The target is cold shock protein ScoF from Planctomycetaceae.

Target sequence: MMLAVKQSGIGNAGQSRSSFFGKAYGMAEGTIKRLTDKGFGFIDTGTPKDMFFHMSNLEGVRYEELYEGQKVSYVPGHGPKGPRAEQVKPL

Starting minibinder sequence: PSLEDLRKEAMELFDKAIAGEKDKQVKNVMQNQFAAVLKESRSPLVLMMLMEVIRQGKVDQLISGIAAMPYPSDSQLYKLASRLLSQ

This is the structural model for those sequences.
Amino acid sequence: MMLAVKQSGIGNAGQSRSSFFGKAYGMAEGTIKRLTDKGFGFIDTGTPKDMFFHMSNLEGVRYEELYEGQKVSYVPGHGPKGPRAEQVKPL
Amino acid sequence: PSLEDLRKEAMELFDKAIAGEKDKQVKNVMQNQFAAVLKESRSPLVLMMLMEVIRQGKVDQLISGIAAMPYPSDSQLYKLASRLLSQ
Repeated sequence: MMLAVKQSGIGNAGQSRSSFFGKAYGMAEGTIKRLTDKGFGFIDTGTPKDMFFHMSNLEGVRYEELYEGQKVSYVPGHGPKGPRAEQVKPL
Repeated sequence: PSLEDLRKEAMELFDKAIAGEKDKQVKNVMQNQFAAVLKESRSPLVLMMLMEVIRQGKVDQLISGIAAMPYPSDSQLYKLASRLLSQ
């Protein structure tokens, strides 16, 4: 019970636990679809809308270490122009 | 020139500077990032500095800096533009 409340920004290490927690509390999983040389990229969400992320929201790995096809977890968030991923972490 | 005149001039200059970007999704993101900045900025000085950054060919650095700011303010934009102009 307590675990669900830990919530939010702590999310998440352990795949099994991250997946459960993420889905229950708005965390998501996706696959890196594109990485630009401008410090931002796009996550394939399994829907028609790709999810934008900037490297400043990347955790646990350097942007240069990501690759297309890499599975990631993230928190859907918002920026000045709509949705953007926060807390992007490799899985 | 009015603030809106400066915004239009800055957007036209930006669009010309990124015309060579072949990836439509990337170009669209760059345009949206800059348009949001123009809409939020209330400083003619900041807008003129941003145009000068663009004239110096530093659009990619500008967009990377803007994209790092979820909610850019005139003070953050001033700092970014000042840094890029001083290079």

All structures and binding effects described here are computational predictions, not measurements.

## Step 1: A68H

Our model estimates that A68H diminishes binding relative to the starting design. A68, on binder helix 4, only grazes target H54 and S56. The histidine variant has no reliable pose, so crowding by the larger ring is only a possible explanation. Alanine stays.

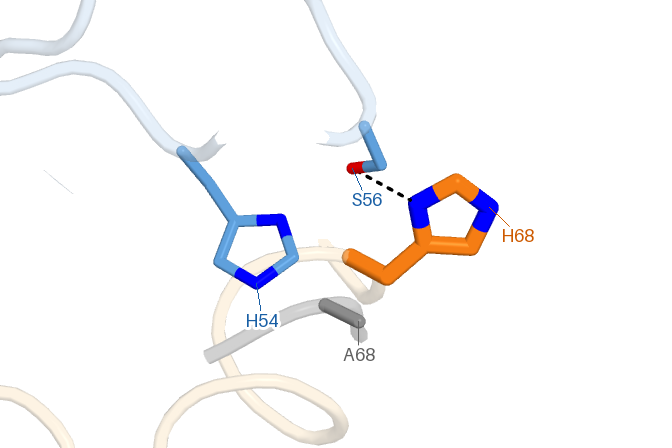
A68H beside target H54 and S56, with the old side chain in gray, the new one in orange and target residues in blue. Only one of the repeated predictions is pictured each time, with dashes for its possible hydrogen bonds; the discussion ignores those that don't recur across predictions.

## Step 2: Q33Y

Compared with the starting design, Q33Y in the binder produces tighter predicted binding. Q33, on helix 2, rests against target K81. Tyrosine instead lies against target F52 and P80 and hydrogen bonds to R84. Its ring plausibly suits these nonpolar neighbors while its hydroxyl offers a polar partner. This variant becomes the working design.

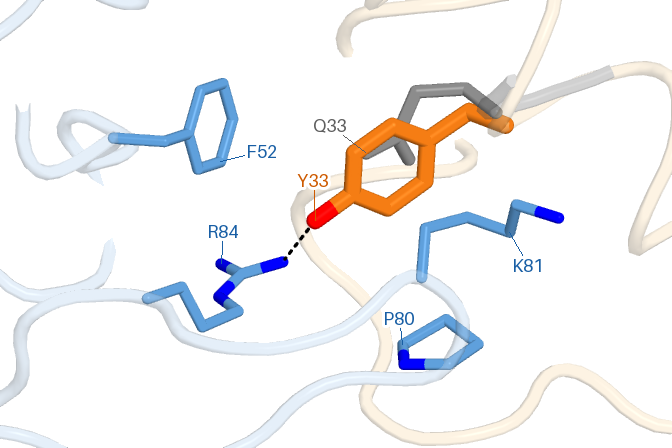
Q33Y with target F52, P80, K81 and R84.

## Step 3: A67G

The predicted interface with A67G is far worse than that of the working design. A67, on binder helix 4, contacts target H54 and makes a backbone hydrogen bond to R84. The variant cannot be placed with confidence, but losing the methyl group may both remove packing and loosen the helix. The mutation is dropped.

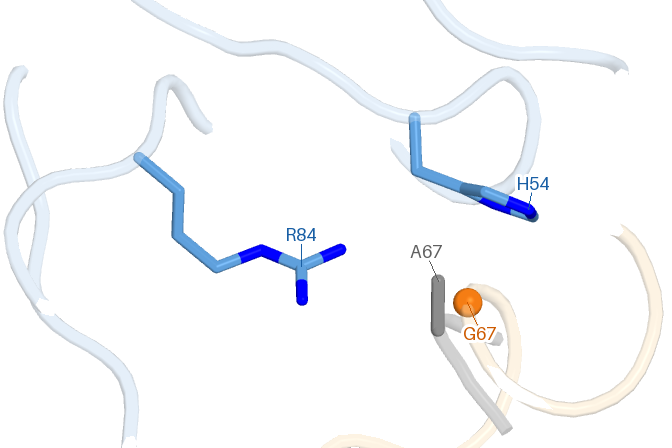
A67G with target H54 and R84.

## Step 4: Y71F

The predicted effect of Y71F on binding is unfavorable. Y71 sits in a binder loop against target G79 and P80. Phenylalanine keeps the ring and lacks only the hydroxyl, yet yields no dependable pose, so these contacts do not explain the loss. Tyrosine stays.

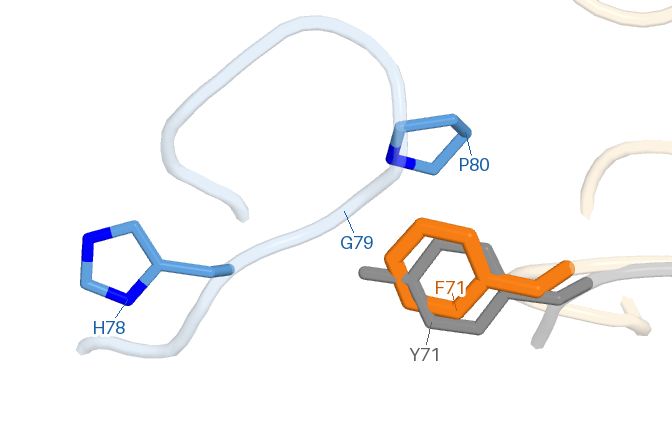
Y71F with target H78, G79 and P80.

## Step 5: I63K

The I63K variant is expected to bind the target far less tightly than the working design. I63, on binder helix 4, makes only light contact with target F40, and the variant's pose is uncertain. A charge may be poorly tolerated beside that aromatic ring, or isoleucine may support the binder's own fold. Isoleucine is retained.

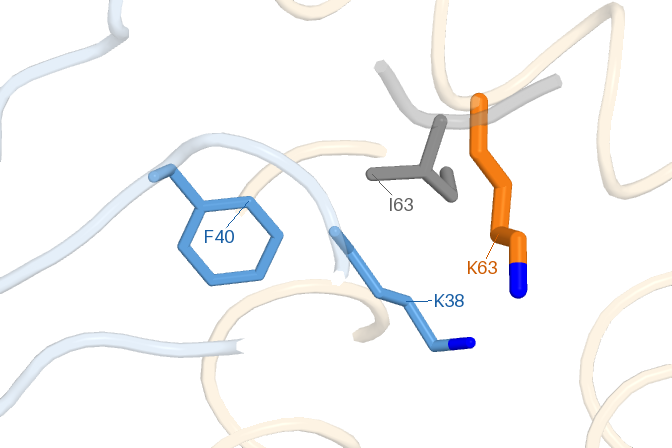
I63K with target K38 and F40.

## Step 6: A36I

With A36I, the modelled interaction is undermined. A36, on binder helix 2, brushes target P80 and K81. Isoleucine is bulkier, and its branched shape is less suited to a helix. Either could matter, though there is no trustworthy pose to check. The working design keeps alanine.

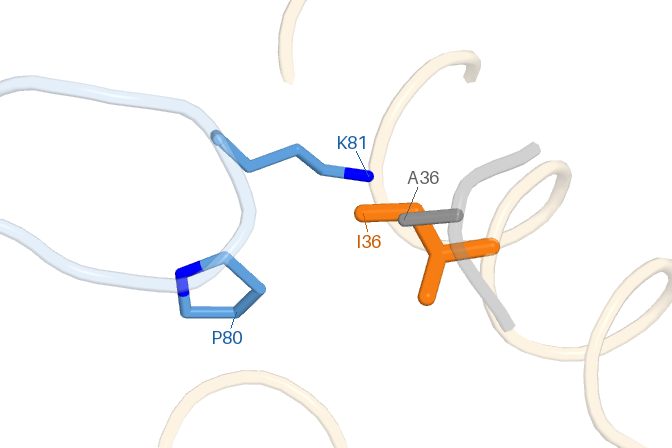
A36I with target P80 and K81.

## Step 7: A67L

Our model estimates that A67L greatly boosts binding. On binder helix 4, leucine keeps alanine's contact with target H54 and its backbone hydrogen bond to R84, and also reaches target F40. Covering this ring with a nonpolar side chain probably explains the gain.

Elsewhere, binder Q25 loses its hydrogen bond to target D50, binder Y33 its packing with target F52, and binder D60 its packing with target K38. The benefit appears to outweigh these losses, and A67L joins Q33Y in the working design.

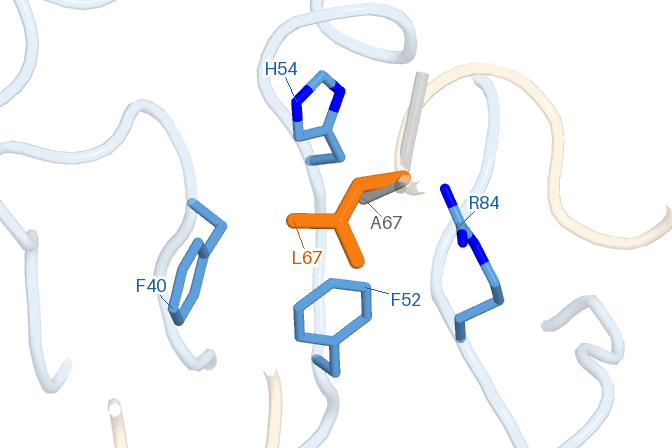
A67L with target F40, F52, H54 and R84.

## Step 8: S64D

Compared with the working design, S64D produces tighter predicted binding. S64, on binder helix 4, hardly meets target H54 at this stage, whereas aspartate hydrogen bonds to it. A carboxylate reaches farther than a serine hydroxyl and is a good acceptor, which likely suits the histidine. S64D is carried forward.

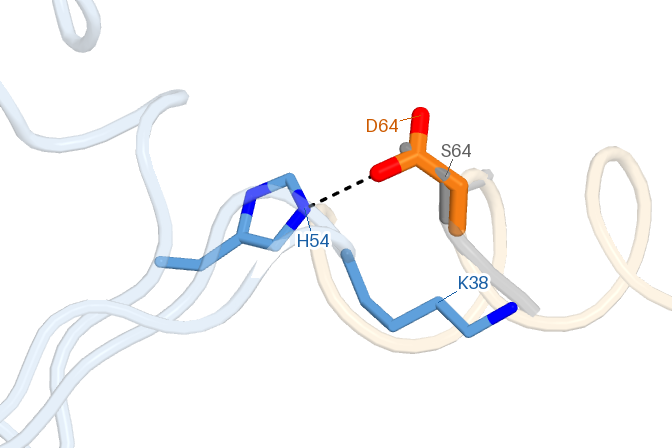
S64D with target K38 and H54.

## Step 9: P70D

The computed interface for P70D is far worse than that of the working design. P70, in a binder loop, lies against target R84. Aspartate forms a salt bridge with that arginine but sits near the like charge of target E86, and binder Y33 loses its hydrogen bond to R84. These costs, perhaps with a more flexible loop, seem to exceed the benefit. Proline stays.

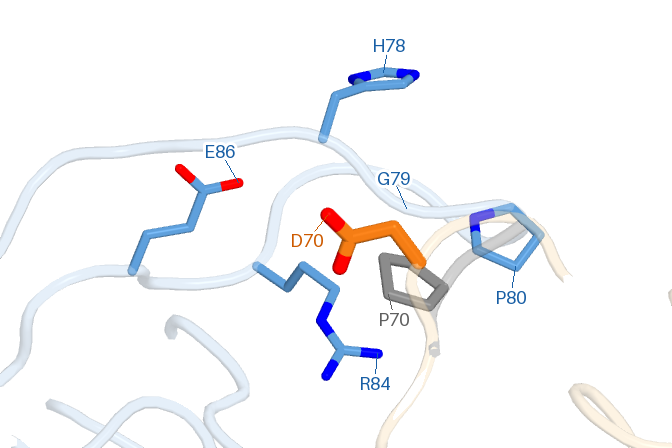
P70D with target H78, G79, P80, R84 and E86.

## Step 10: Y33Q

The prediction for Y33Q, a return to the starting residue, is strongly unfavorable. Y33, on binder helix 2, now rests against target P80 and K81 and hydrogen bonds to R84. Glutamine manages only a glancing contact with P80. As in step 2, tyrosine's combination of packing and hydrogen bonding appears valuable, and it is retained.

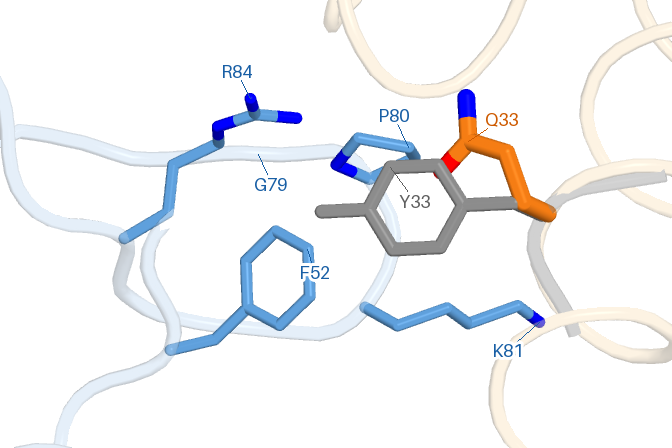
Y33Q with target F52, G79, P80, K81 and R84.

## Step 11: L67P

The L67P variant is expected to bind far less tightly than the working design. Binder L67 contacts target F40 and H54 and makes a backbone hydrogen bond to R84, while the variant has no reliable pose. Proline lacks both leucine's reach and a backbone NH, so it probably sacrifices packing and distorts helix 4. Leucine stays.

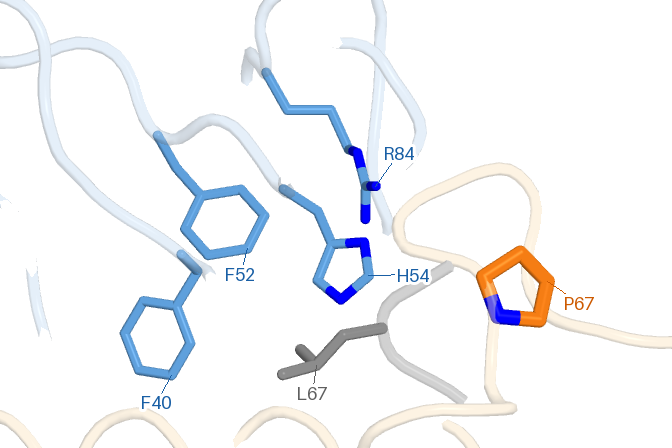
L67P laid onto the earlier design's pose, with target F40, F52, H54 and R84.

## Step 12: A68Y

With A68Y, the predicted interaction is weakened. A68, on binder helix 4, skims target H54, S56 and R84, and tyrosine makes fuller contact with H54 and S56. Binder Y33 and L67 also gain packing with target F52, as does binder P70 with target P80. These added contacts do not explain the decline. The mutation is dropped.

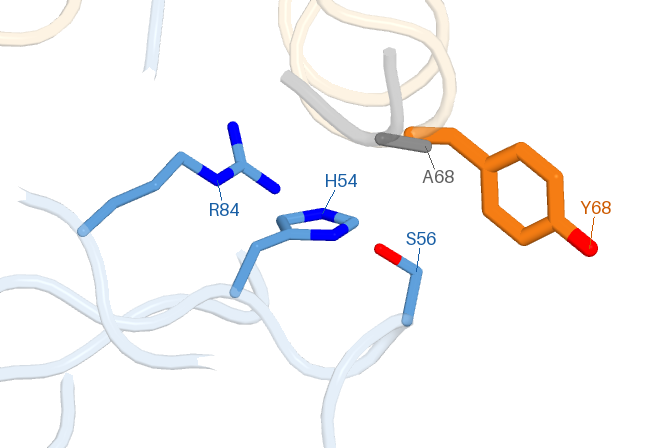
A68Y with target H54, S56 and R84.

## Step 13: Y71D

Our model estimates that Y71D diminishes binding. In the working design, binder loop residue Y71 lies against target G79 and P80 and hydrogen bonds to the G79 backbone. The shorter aspartate holds no consistent contact with the target. Together with Y71F, this suggests that both ring and hydroxyl are useful. Tyrosine stays.

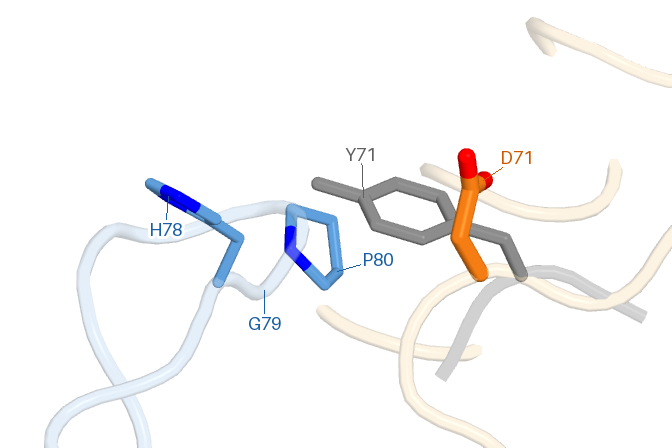
Y71D with target H78, G79 and P80.

## Step 14: A68L

Compared with the working design, A68L produces much looser predicted binding. Leucine on binder helix 4 trades alanine's light contacts for packing against target H54. Binder Y33 gains contact with target F52, but binder D64 loses its hydrogen bond to H54, which may contribute to the large drop. Histidine, tyrosine and leucine all fare worse than alanine, suggesting that this position prefers a small residue. Alanine stays.

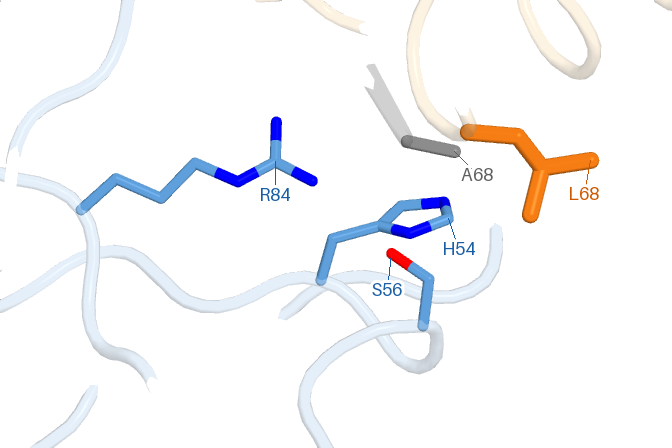
A68L with target H54, S56 and R84.

## Step 15: D64A

The predicted interface with D64A is worse than that of the working design. On binder helix 4, the hydrogen bond to target H54 gives way to a faint contact. Binder V29 also loses packing with target F42, while binder Y33 gains it with target F52. Both alanine and serine trail aspartate, which points to the hydrogen bond as the likely reason. Aspartate is retained.

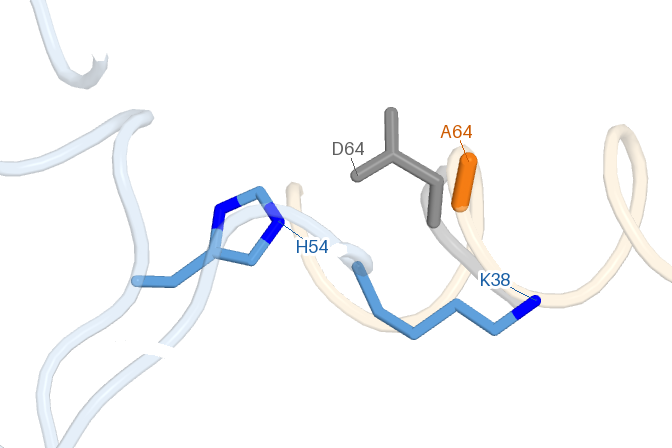
D64A with target K38 and H54.

## Step 16: Q25Y

The computed effect of Q25Y on binding is strongly unfavorable. Q25, on binder helix 2, hydrogen bonds to target R34 and lies against F42. Tyrosine contacts both but loses the hydrogen bond, and its added bulk apparently cannot replace that polar link. Glutamine stays.

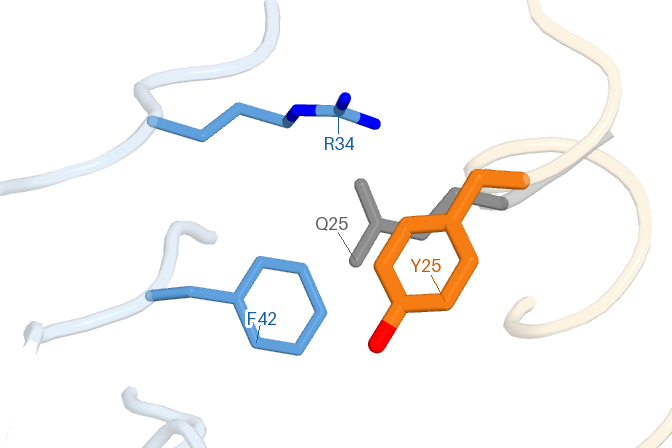
Q25Y with target R34 and F42.

## Step 17: P70V

The P70V variant is expected to bind less tightly than the working design. Proline and valine both rest against target R84, so the contacts do not explain the difference. Since aspartate also fares worse here, proline's rigidity may help shape this binder loop. The mutation is dropped.

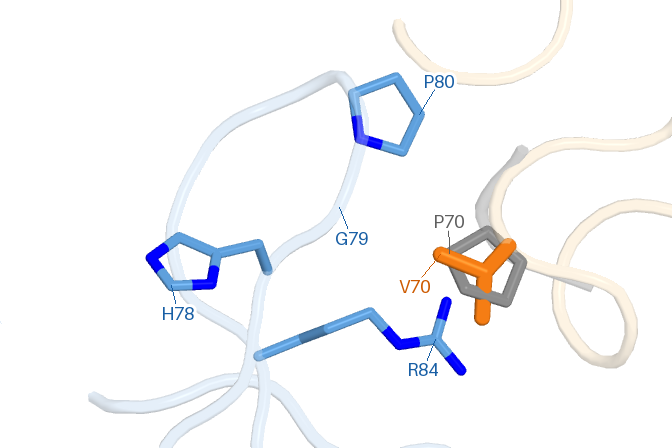
P70V with target H78, G79, P80 and R84.

## The final design

The best design carries Q33Y, S64D and A67L. Its interface is modelled with confidence, and its predicted binding is far better than that of the starting design.

Final sequence: PSLEDLRKEAMELFDKAIAGEKDKQVKNVMQNYFAAVLKESRSPLVLMMLMEVIRQGKVDQLIDGILAMPYPSDSQLYKLASRLLSQ

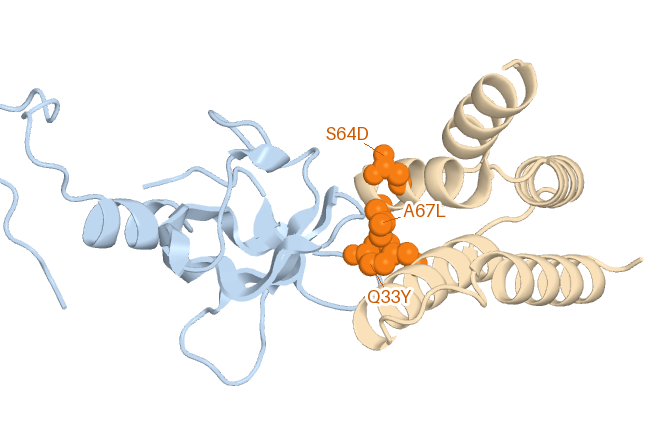
The whole final complex, with the target in pale blue, the binder in pale orange and the side chains that differ from the start as orange spheres.

## What this target wants from a binder

The predictions favor nonpolar cover for the target's aromatic strand residues. Leucine at binder position 67 spans target F40 and H54 and gives the largest gain. Binder V26 and V29, which were not varied, also cover target F40, with V29 extending to F42 and F52. Along the target loop from G79 to K81, the predictions favor tyrosines at binder positions 33 and 71, each combining packing with a hydrogen bond.

Around this patch, they favor well-placed polar groups: aspartate at binder position 64 for target H54, and glutamine at 25 for target R34. Binder D23 and D60 form salt bridges with target R34 and K38 respectively, though their contributions are untested.

The predictions also favor keeping binder positions 36 and 68 small, with isoleucine at 63 and proline at 70. They disfavor glycine or proline at 67, lysine at 63, tyrosine at 25, and aspartate at 70 near target E86. Extra packing or a new salt bridge does not by itself improve predicted binding, so each needs weighing against the contacts it displaces.